The starting design was an 87-residue minibinder against Csd1, a CRISPR-associated protein from Eubacterium.

Target sequence: MGLNQETNNEAYVLGRIFSVIEDIQKTAKPKIVSNIADQCFSTACMKPLSVFPFIINQSSLWMREIGYKKPEKKEIYKEILINLYAKLTGGTELTYPKTLRIEEQGTFQFGYFHQKNEMAQYF

Starting binder: MKEEKKRRILRKVLNSLERVFRESDDDDDDEKKILFKDFFSIAYYIGAADDDDKDEFNALVDSSGGDPEEVLEMLRELIEDYLKELQ

The two are predicted to dock like this:
């Protein structure tokens, strides 16, 4: 029963990062029908290493697009992402887990929805 | 944003770059390129790289045979130069 749960838990923070990237995509591509949550939320939740490098790279392209039309919003996203990456603890390297255990997947989902709610207050 | 948060993130990125390069015996440079693009995007968000750097980095990575050592050297230099500016 001894679950180790912290607000700076890696799974929690990754869920928050996923939510930010989803919002970045919606801002850059407001007419999109199928977003990254539709396409890869379950995989990101179960196998972060398989998903996060790709969506982080994609998000930089979307952030460049946002910067042309909504530079203030780009700066807000940058600040949020920097603060979230600063909360990823894991020694001296920046890595993603290959897999998350079932309780960690739940924690990922809490992070995702909590960040989604917080961003609604910004915009 | 506090400069210390940026410094801490970038140091972790540099350590990760060294590890990925050191562990480079796999057949598939595509996995390394994706990780390098991820690390570049974090540097871009922090401000260590601008849009011109992004165009240059993508061109280097996407070129035929994009040499992982050249990609690593470009990204390391960008990050190290920026870390000097934060001092």
């Amino acid at each position: 029963m001894g679950l180790n749960q912290e607000t700076n838990n890696e799974a929690y923070v990754l869920g928050r990062i996923f939510s930010v990237i989803e919002d970045i995509q919606k801002t850059a591509k407001p007419k999109i029908v199928s977003n990254i949550a539709d396409q890869c939320f379950s995989t990101a939740c179960m196998k972060p290493l398989s998903v996060f490098p790709f969506i982080i790279n994609q998000s930089s392209l979307w952030m460049r697009e946002i910067g042309y039309k909504k530079p203030e919003k780009k700066e807000i996203y940058k600040e949020i992402l920097i603060n979230l990456y600063a909360k990823l603890t894991g020694g001296t390297e920046l890595t993603y887990p290959k897999t998350l255990r079932i309780e960690e997947q739940g924690t990922f989902q809490f992070g995702y929805f909590h960040q989604k709610n917080e961003m609604a207050q910004y915009f | 944003m506090k400069e210390e948060k940026k410094r801490r993130i970038l140091r972790k990125v540099l350590n990760s770059l060294e590890r990925v390069f050191r562990e480079s015996d796999d057949d598939d440079d595509d996995e390394k390129k994706i990780l390098f693009k991820d690390f570049f995007s974090i540097a871009y968000y922090i401000g260590a790289a601008d849009d011109d750097d992004k165009d240059e980095f993508n061109a280097l990575v996407d070129s035929s045979g994009g040499d992982p050592e050249e990609v690593l050297e470009m990204l390391r230099e960008l990050i190290e130069d920026y870390l000097k500016e934060l001092q």

Binder helix 1 lay along the target's Ile82, Tyr85 and Ala86 and reached its loop at Thr92 to Leu94. Helix 2 covered the target surface from Pro53 to Met63, and helix 3 met the target's Arg64. Each design below was made from the best so far, called the template, and compared with it. All structures and binding effects are computed estimates that experiments would have to confirm.

## Design 1

L35V + S41I + Y45F gave a far lower predicted affinity, with no reliable pose. In the template, binder Leu35 touched target Pro53, while binder Ser41 and Tyr45 both hydrogen-bonded to target Ser60. The substitutions shortened the leucine and removed both hydroxyls, but their effects could not be separated.

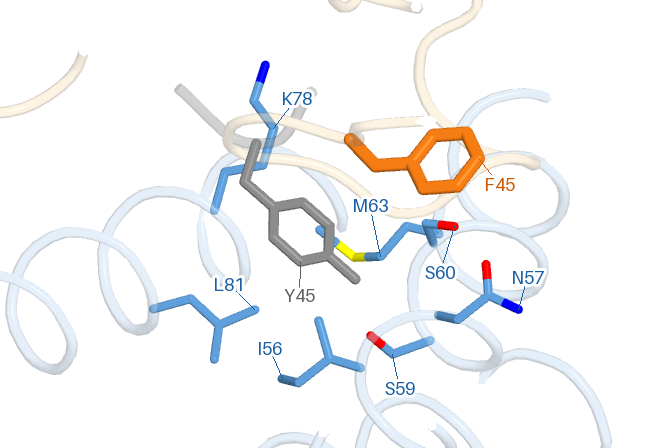
Y45F, laid onto the earlier pose near target Ser59, Ser60, Met63 and Leu81, with the old side chain gray, the new one orange and target residues blue. Dashes in these pictures mark polar contacts in a single prediction; the text goes by what most predictions agree on, which may be fewer bonds.

## Design 2

K5I + N15V + I46M was expected to be a weaker binder. Binder Lys5 had hydrogen-bonded to target Asn83, and Asn15 to the backbone of target Thr92. Their nonpolar replacements could make neither bond, a plausible cost. Met46 kept the contact with target Ile82.

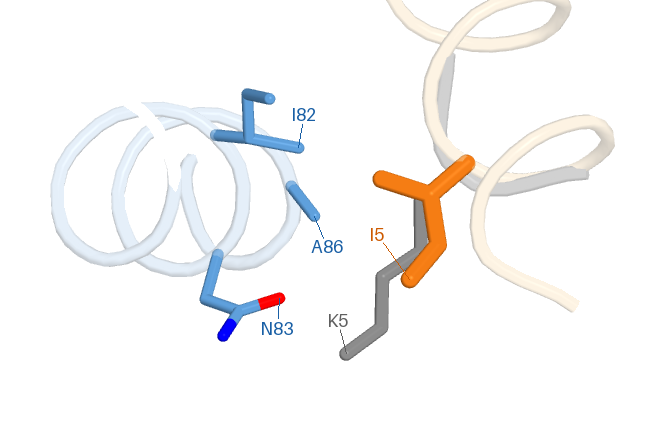
K5I beside target Ile82, Asn83 and Ala86.

## Design 3

With M1I + I9M + I34V, predicted affinity fell sharply and the binder could not be placed with confidence. Binder Met1 had rested on target Ile82, Ile9 on Ile82, Tyr85 and Ala86, and Ile34 on Pro53 and Phe54. All three stayed hydrophobic, so shape may have mattered.

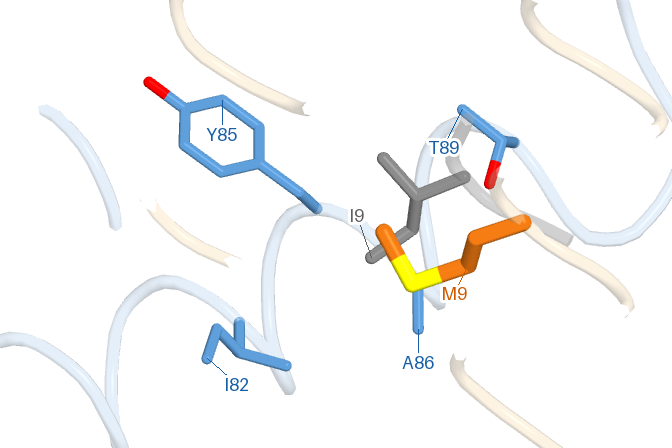
I9M beside target Ile82, Tyr85, Ala86 and Thr89.

## Design 4

R19A was expected to be a much weaker binder and yielded no dependable pose. Arg19 in binder helix 1 had formed a salt bridge with target Glu93, which alanine cannot do. This particular template may have relied on that pairing.

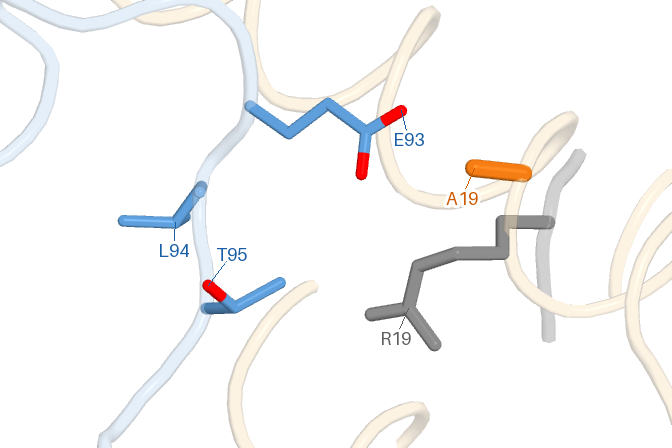
R19A near target Glu93, Leu94 and Thr95.

## Design 5

Predicted affinity was far lower for I42L, and its position on the target was uncertain. Ile42 in binder helix 2 had fitted against target Tyr85 and Leu94. Leucine is the same size but branches farther from the backbone, suggesting a site sensitive to shape.

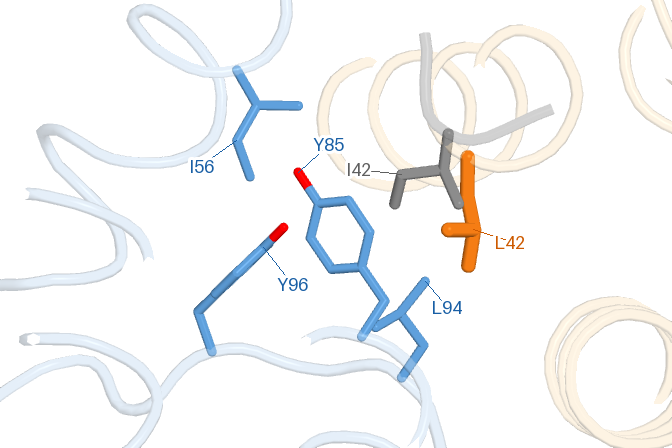
I42L among target Ile56, Tyr85, Leu94 and Tyr96.

## Design 6

D38N raised predicted affinity and became the template. Like the aspartate, Asn38 in binder helix 2 lay against target Pro53 and hydrogen-bonded to Tyr96, although its contact with Ile56 lapsed. A neutral amide probably cost less to bury in this largely nonpolar patch than a charged carboxylate.

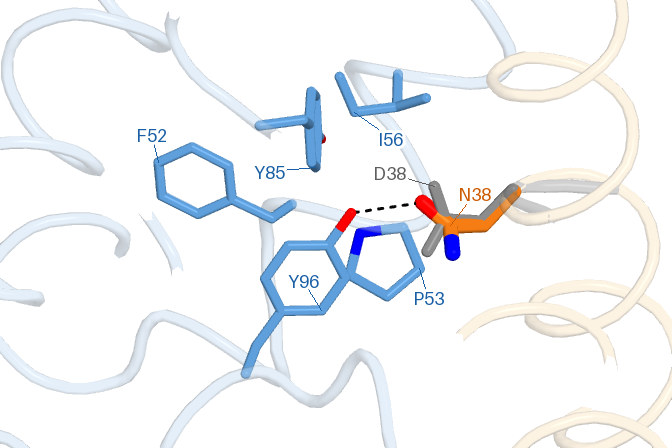
D38N among target Pro53, Ile56 and Tyr96.

## Design 7

K6L was expected to be a far weaker binder, and no convincing pose emerged. Lys6 in binder helix 1 had leaned on target Ile82. Leucine would seem to suit that hydrophobic neighbor, so the contacts did not explain the result.

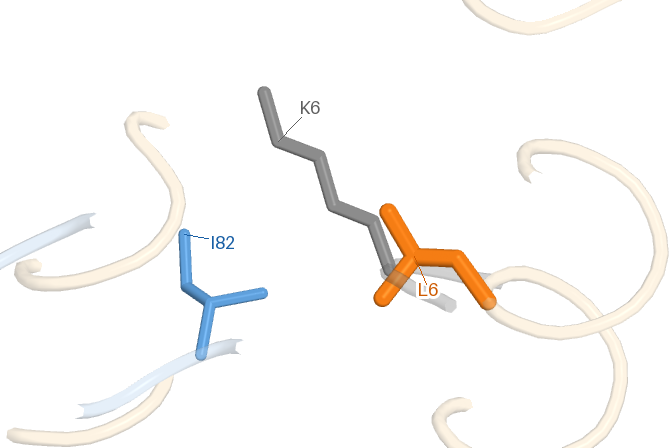
K6L, laid onto the earlier pose beside target Ile82.

## Design 8

K37R + K54M had a higher predicted affinity and was carried forward. Binder Arg37 met target Asn57 as the lysine had. Met54 in helix 3 stayed against target Ser60 but gave up the hydrogen bond to it. Removing a positive charge near target Arg64 may have helped, though neither substitution was tested alone.

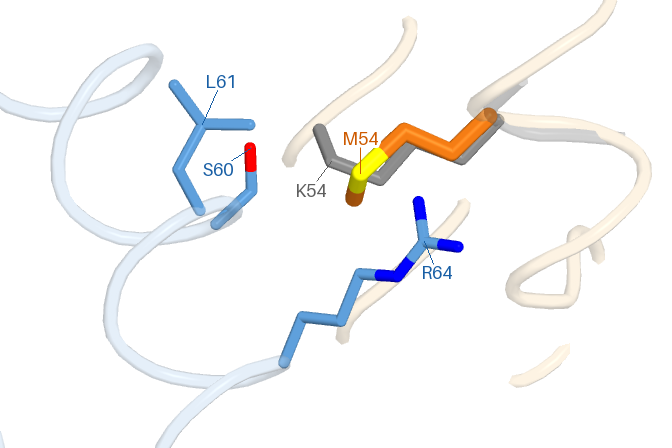
K54M near target Ser60, Leu61 and Arg64.

## Design 9

K12H + S16A + D51Y lowered predicted affinity. Binder His12 touched only Thr89 of the target loop, where lysine had also reached Thr92 to Leu94. Ala16 lost the hydrogen bond to the backbone of target Leu94. Tyr51 traded a salt bridge with target Arg64 for a hydrogen bond to Lys74. Either lost polar anchor could have contributed.

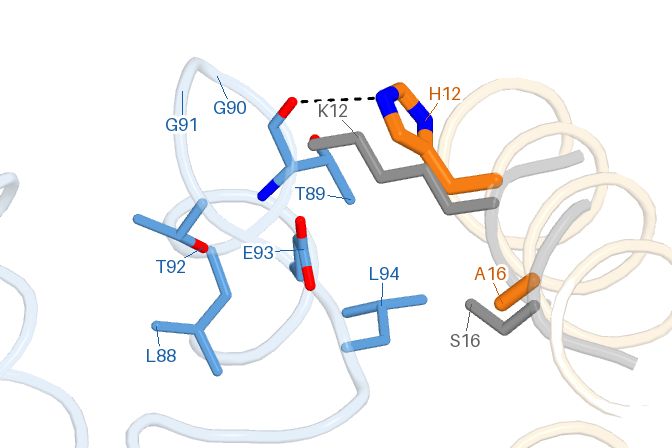
K12H and S16A along the target loop from Leu88 to Leu94.

## Design 10

K2L + R19A + Y45I was expected to be a stronger binder and became the template. Binder Leu2 settled against target Glu79 and Ile82, where lysine had only grazed Glu79. Ile45 gave up tyrosine's hydrogen bonds but nestled against target Ile56, Ser60, Met63 and Leu81.

Ala19 again lost the salt bridge to target Glu93, so that bridge was dispensable in this setting. The new hydrophobic packing or the earlier substitutions may have compensated.

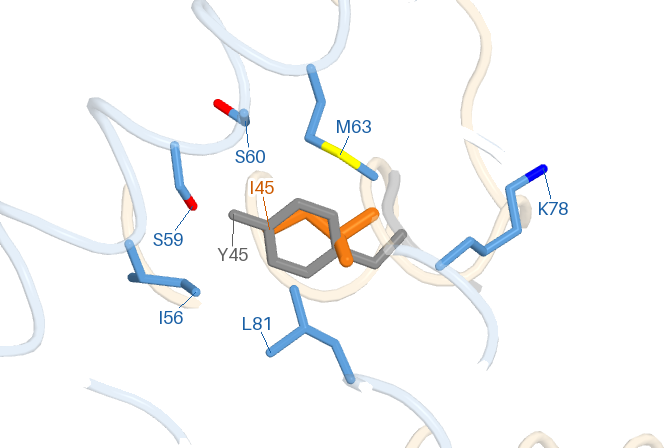
Y45I among target Ile56, Ser60, Met63 and Leu81.

## Design 11

I45Q + M54Q left predicted affinity about the same, and the template was kept. Binder Gln45 hydrogen-bonded to target Ser59 and Tyr85 while still touching Met63 and Leu81. Gln54 bonded to target Ser60 and Arg64. These bonds may simply have offset the cost of burying polar groups.

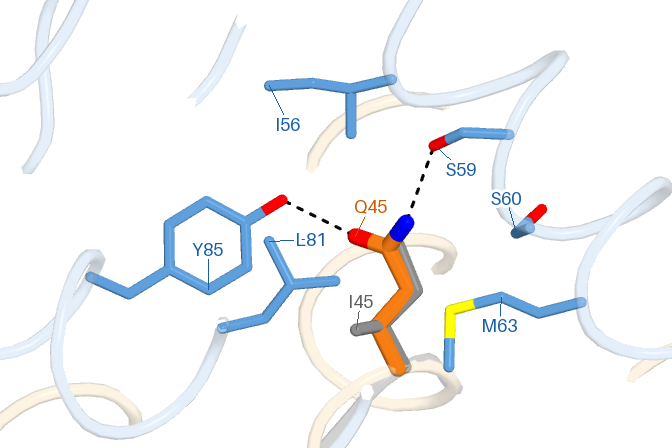
I45Q among target Ser59, Met63, Leu81 and Tyr85.

## Design 12

K12A made no clear difference to predicted affinity and was not adopted. Binder Lys12 had stretched across target Thr89, Gly91, Thr92 and Leu94. Alanine still touched Thr89 and Leu94 and added Glu93, suggesting that neither length nor charge was needed here.

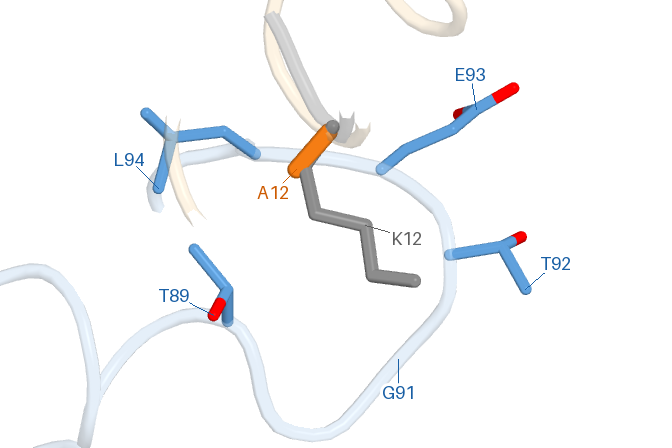
K12A beside target Thr89, Glu93 and Leu94.

## Design 13

K12S was likewise expected to bind about as well as the template, which stayed in place. Binder Ser12 touched the same target loop residues as alanine had, and its hydroxyl found no hydrogen-bond partner on the target.

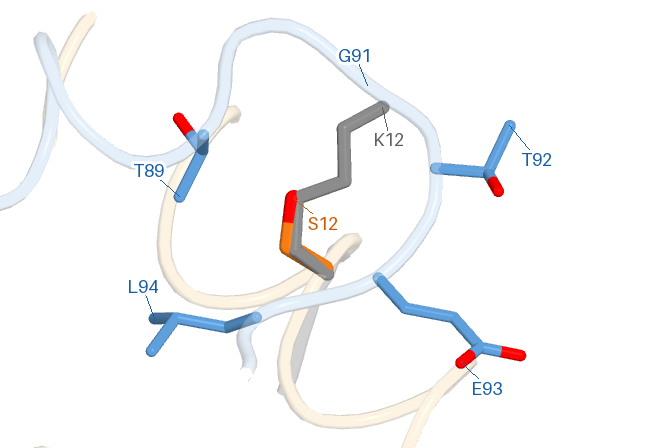
K12S beside target Thr89, Glu93 and Leu94.

## Design 14

For N38I + D55Y, predicted affinity was lower. Binder Ile38 kept the packing against target Pro53, Ile56 and Tyr96 but could not hydrogen-bond to Tyr96. Tyr55 in helix 3 lost the salt bridge to target Arg64 and made no lasting contact. Either loss might account for the decline.

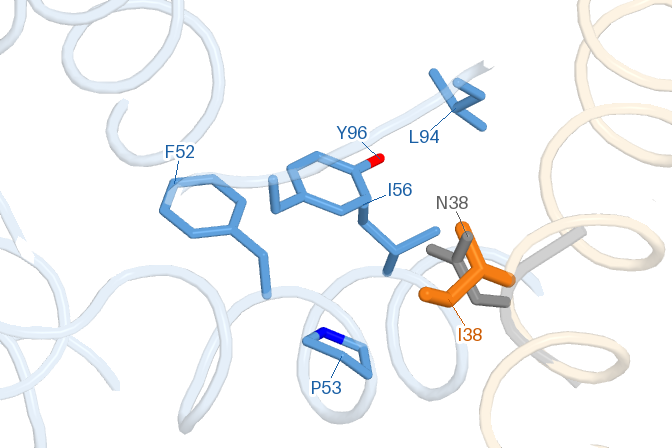
N38I among target Pro53, Ile56 and Tyr96.

## Design 15

K12A + I45V + I46L had roughly unchanged predicted affinity and did not replace the template. Binder Ala12 still touched the target loop, and Leu46 remained on target Ile82. The smaller Val45 kept target Leu81 and gained Lys78 but lost Ile56, Ser60 and Met63, so this part of helix 2 seemed to tolerate some aliphatic variation.

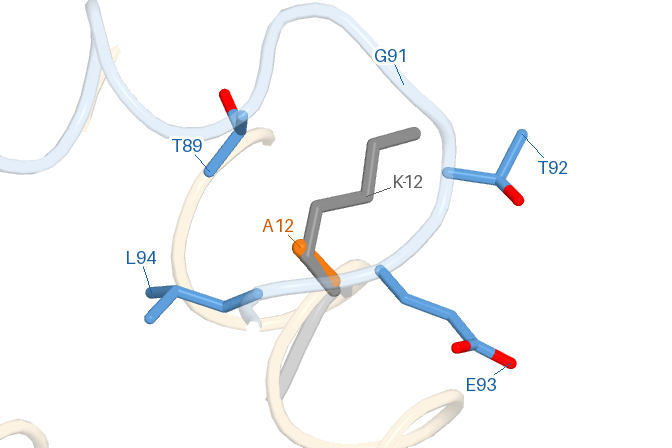
K12A near target Thr89 and Glu93.

## Design 16

I9R + I45H was expected to be a much weaker binder. Binder Ile9 had sat against target Ile82, Tyr85 and Ala86, whereas arginine only brushed Ala86 and Thr89. Nearby, binder Leu2 and Lys5 lost contacts too. His45 hydrogen-bonded to target Ser59 and Tyr85, much as glutamine had without evident harm, making the charge at position 9 the likelier cause.

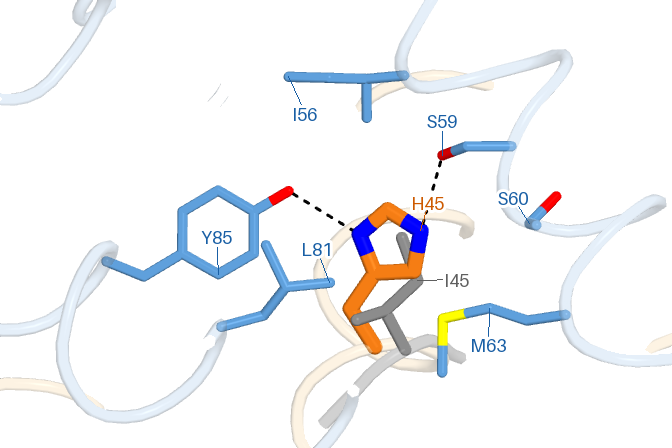
I45H among target Ser59, Met63, Leu81 and Tyr85.

## Design 17

Predicted affinity held about level with R8K, and the template stood. Arg8 in binder helix 1 had rested on target Thr89, while lysine instead hydrogen-bonded to the backbone of Ala86. The two basic side chains appeared interchangeable.

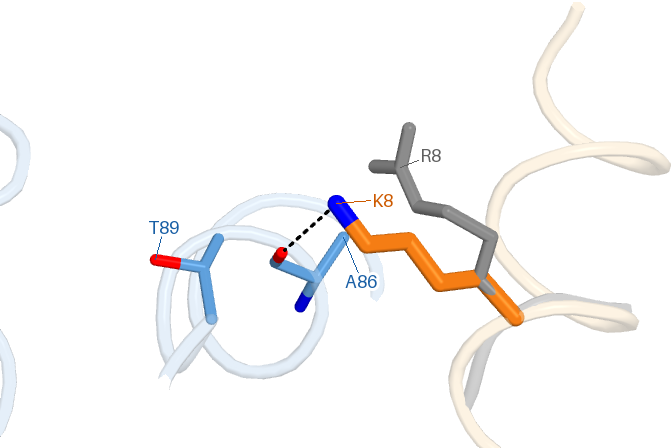
R8K near target Ala86 and Thr89.

## Design 18

L2F + S16K + L35F reduced predicted affinity. Binder Phe2 kept leucine's contacts with target Glu79 and Ile82, and Phe35 reached target Thr95. Lys16 lost the hydrogen bond to the backbone of target Leu94, and binder Asn15 lost its bond to Thr92. Both bonds had also vanished in design 9, which suggested that Ser16 helped hold the target loop.

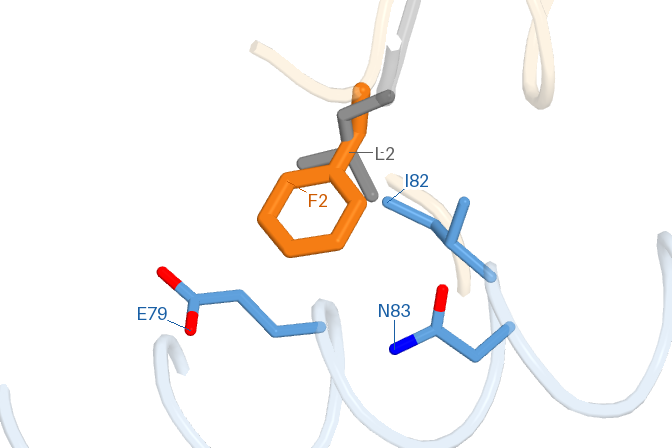
L2F beside target Glu79, Ile82 and Asn83.

## What the target wants

The best overall was design 10, carrying K2L + R19A + K37R + D38N + Y45I + K54M. Its interface was modelled with confidence, and its predicted affinity was far higher than that of the starting design.

Final binder: MLEEKKRRILRKVLNSLEAVFRESDDDDDDEKKILFRNFFSIAYIIGAADDDDMDEFNALVDSSGGDPEEVLEMLRELIEDYLKELQ

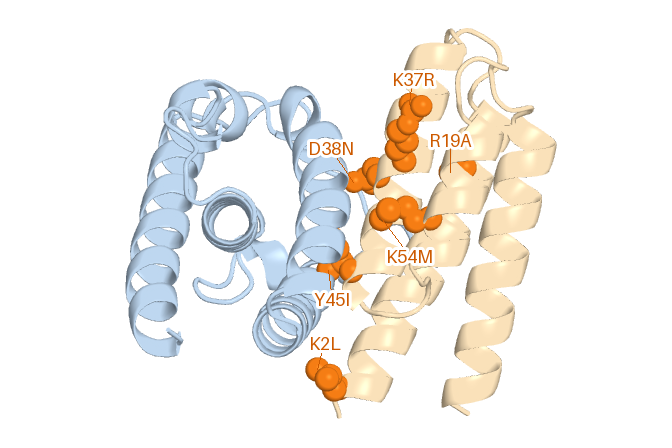
The final complex, with the target pale blue, the binder pale orange and side chains that differ from the start as orange spheres.

The predictions favored a hydrophobic center, with binder Ile9 and Ile42 against the target's Ile82 and Tyr85 patch and Leu2 at its edge. Binder position 45, facing target Met63 and Leu81, accepted aliphatic side chains or glutamine. The clearest single gain came at position 38, where neutral asparagine kept the hydrogen bond to target Tyr96. Uncharged residues suited position 54, near target Arg64, while position 12 could be lysine or a small residue.

Around this center, the predictions favored keeping binder Lys5 against target Asn83, Asn15 and Ser16 against the target loop backbone, and Asp51 and Asp55 against target Arg64, although this evidence came from combined substitutions. They argued against leucine at binder positions 6 or 42, a charge at position 9, and exchanging these polar anchors for side chains that cannot make the same bonds.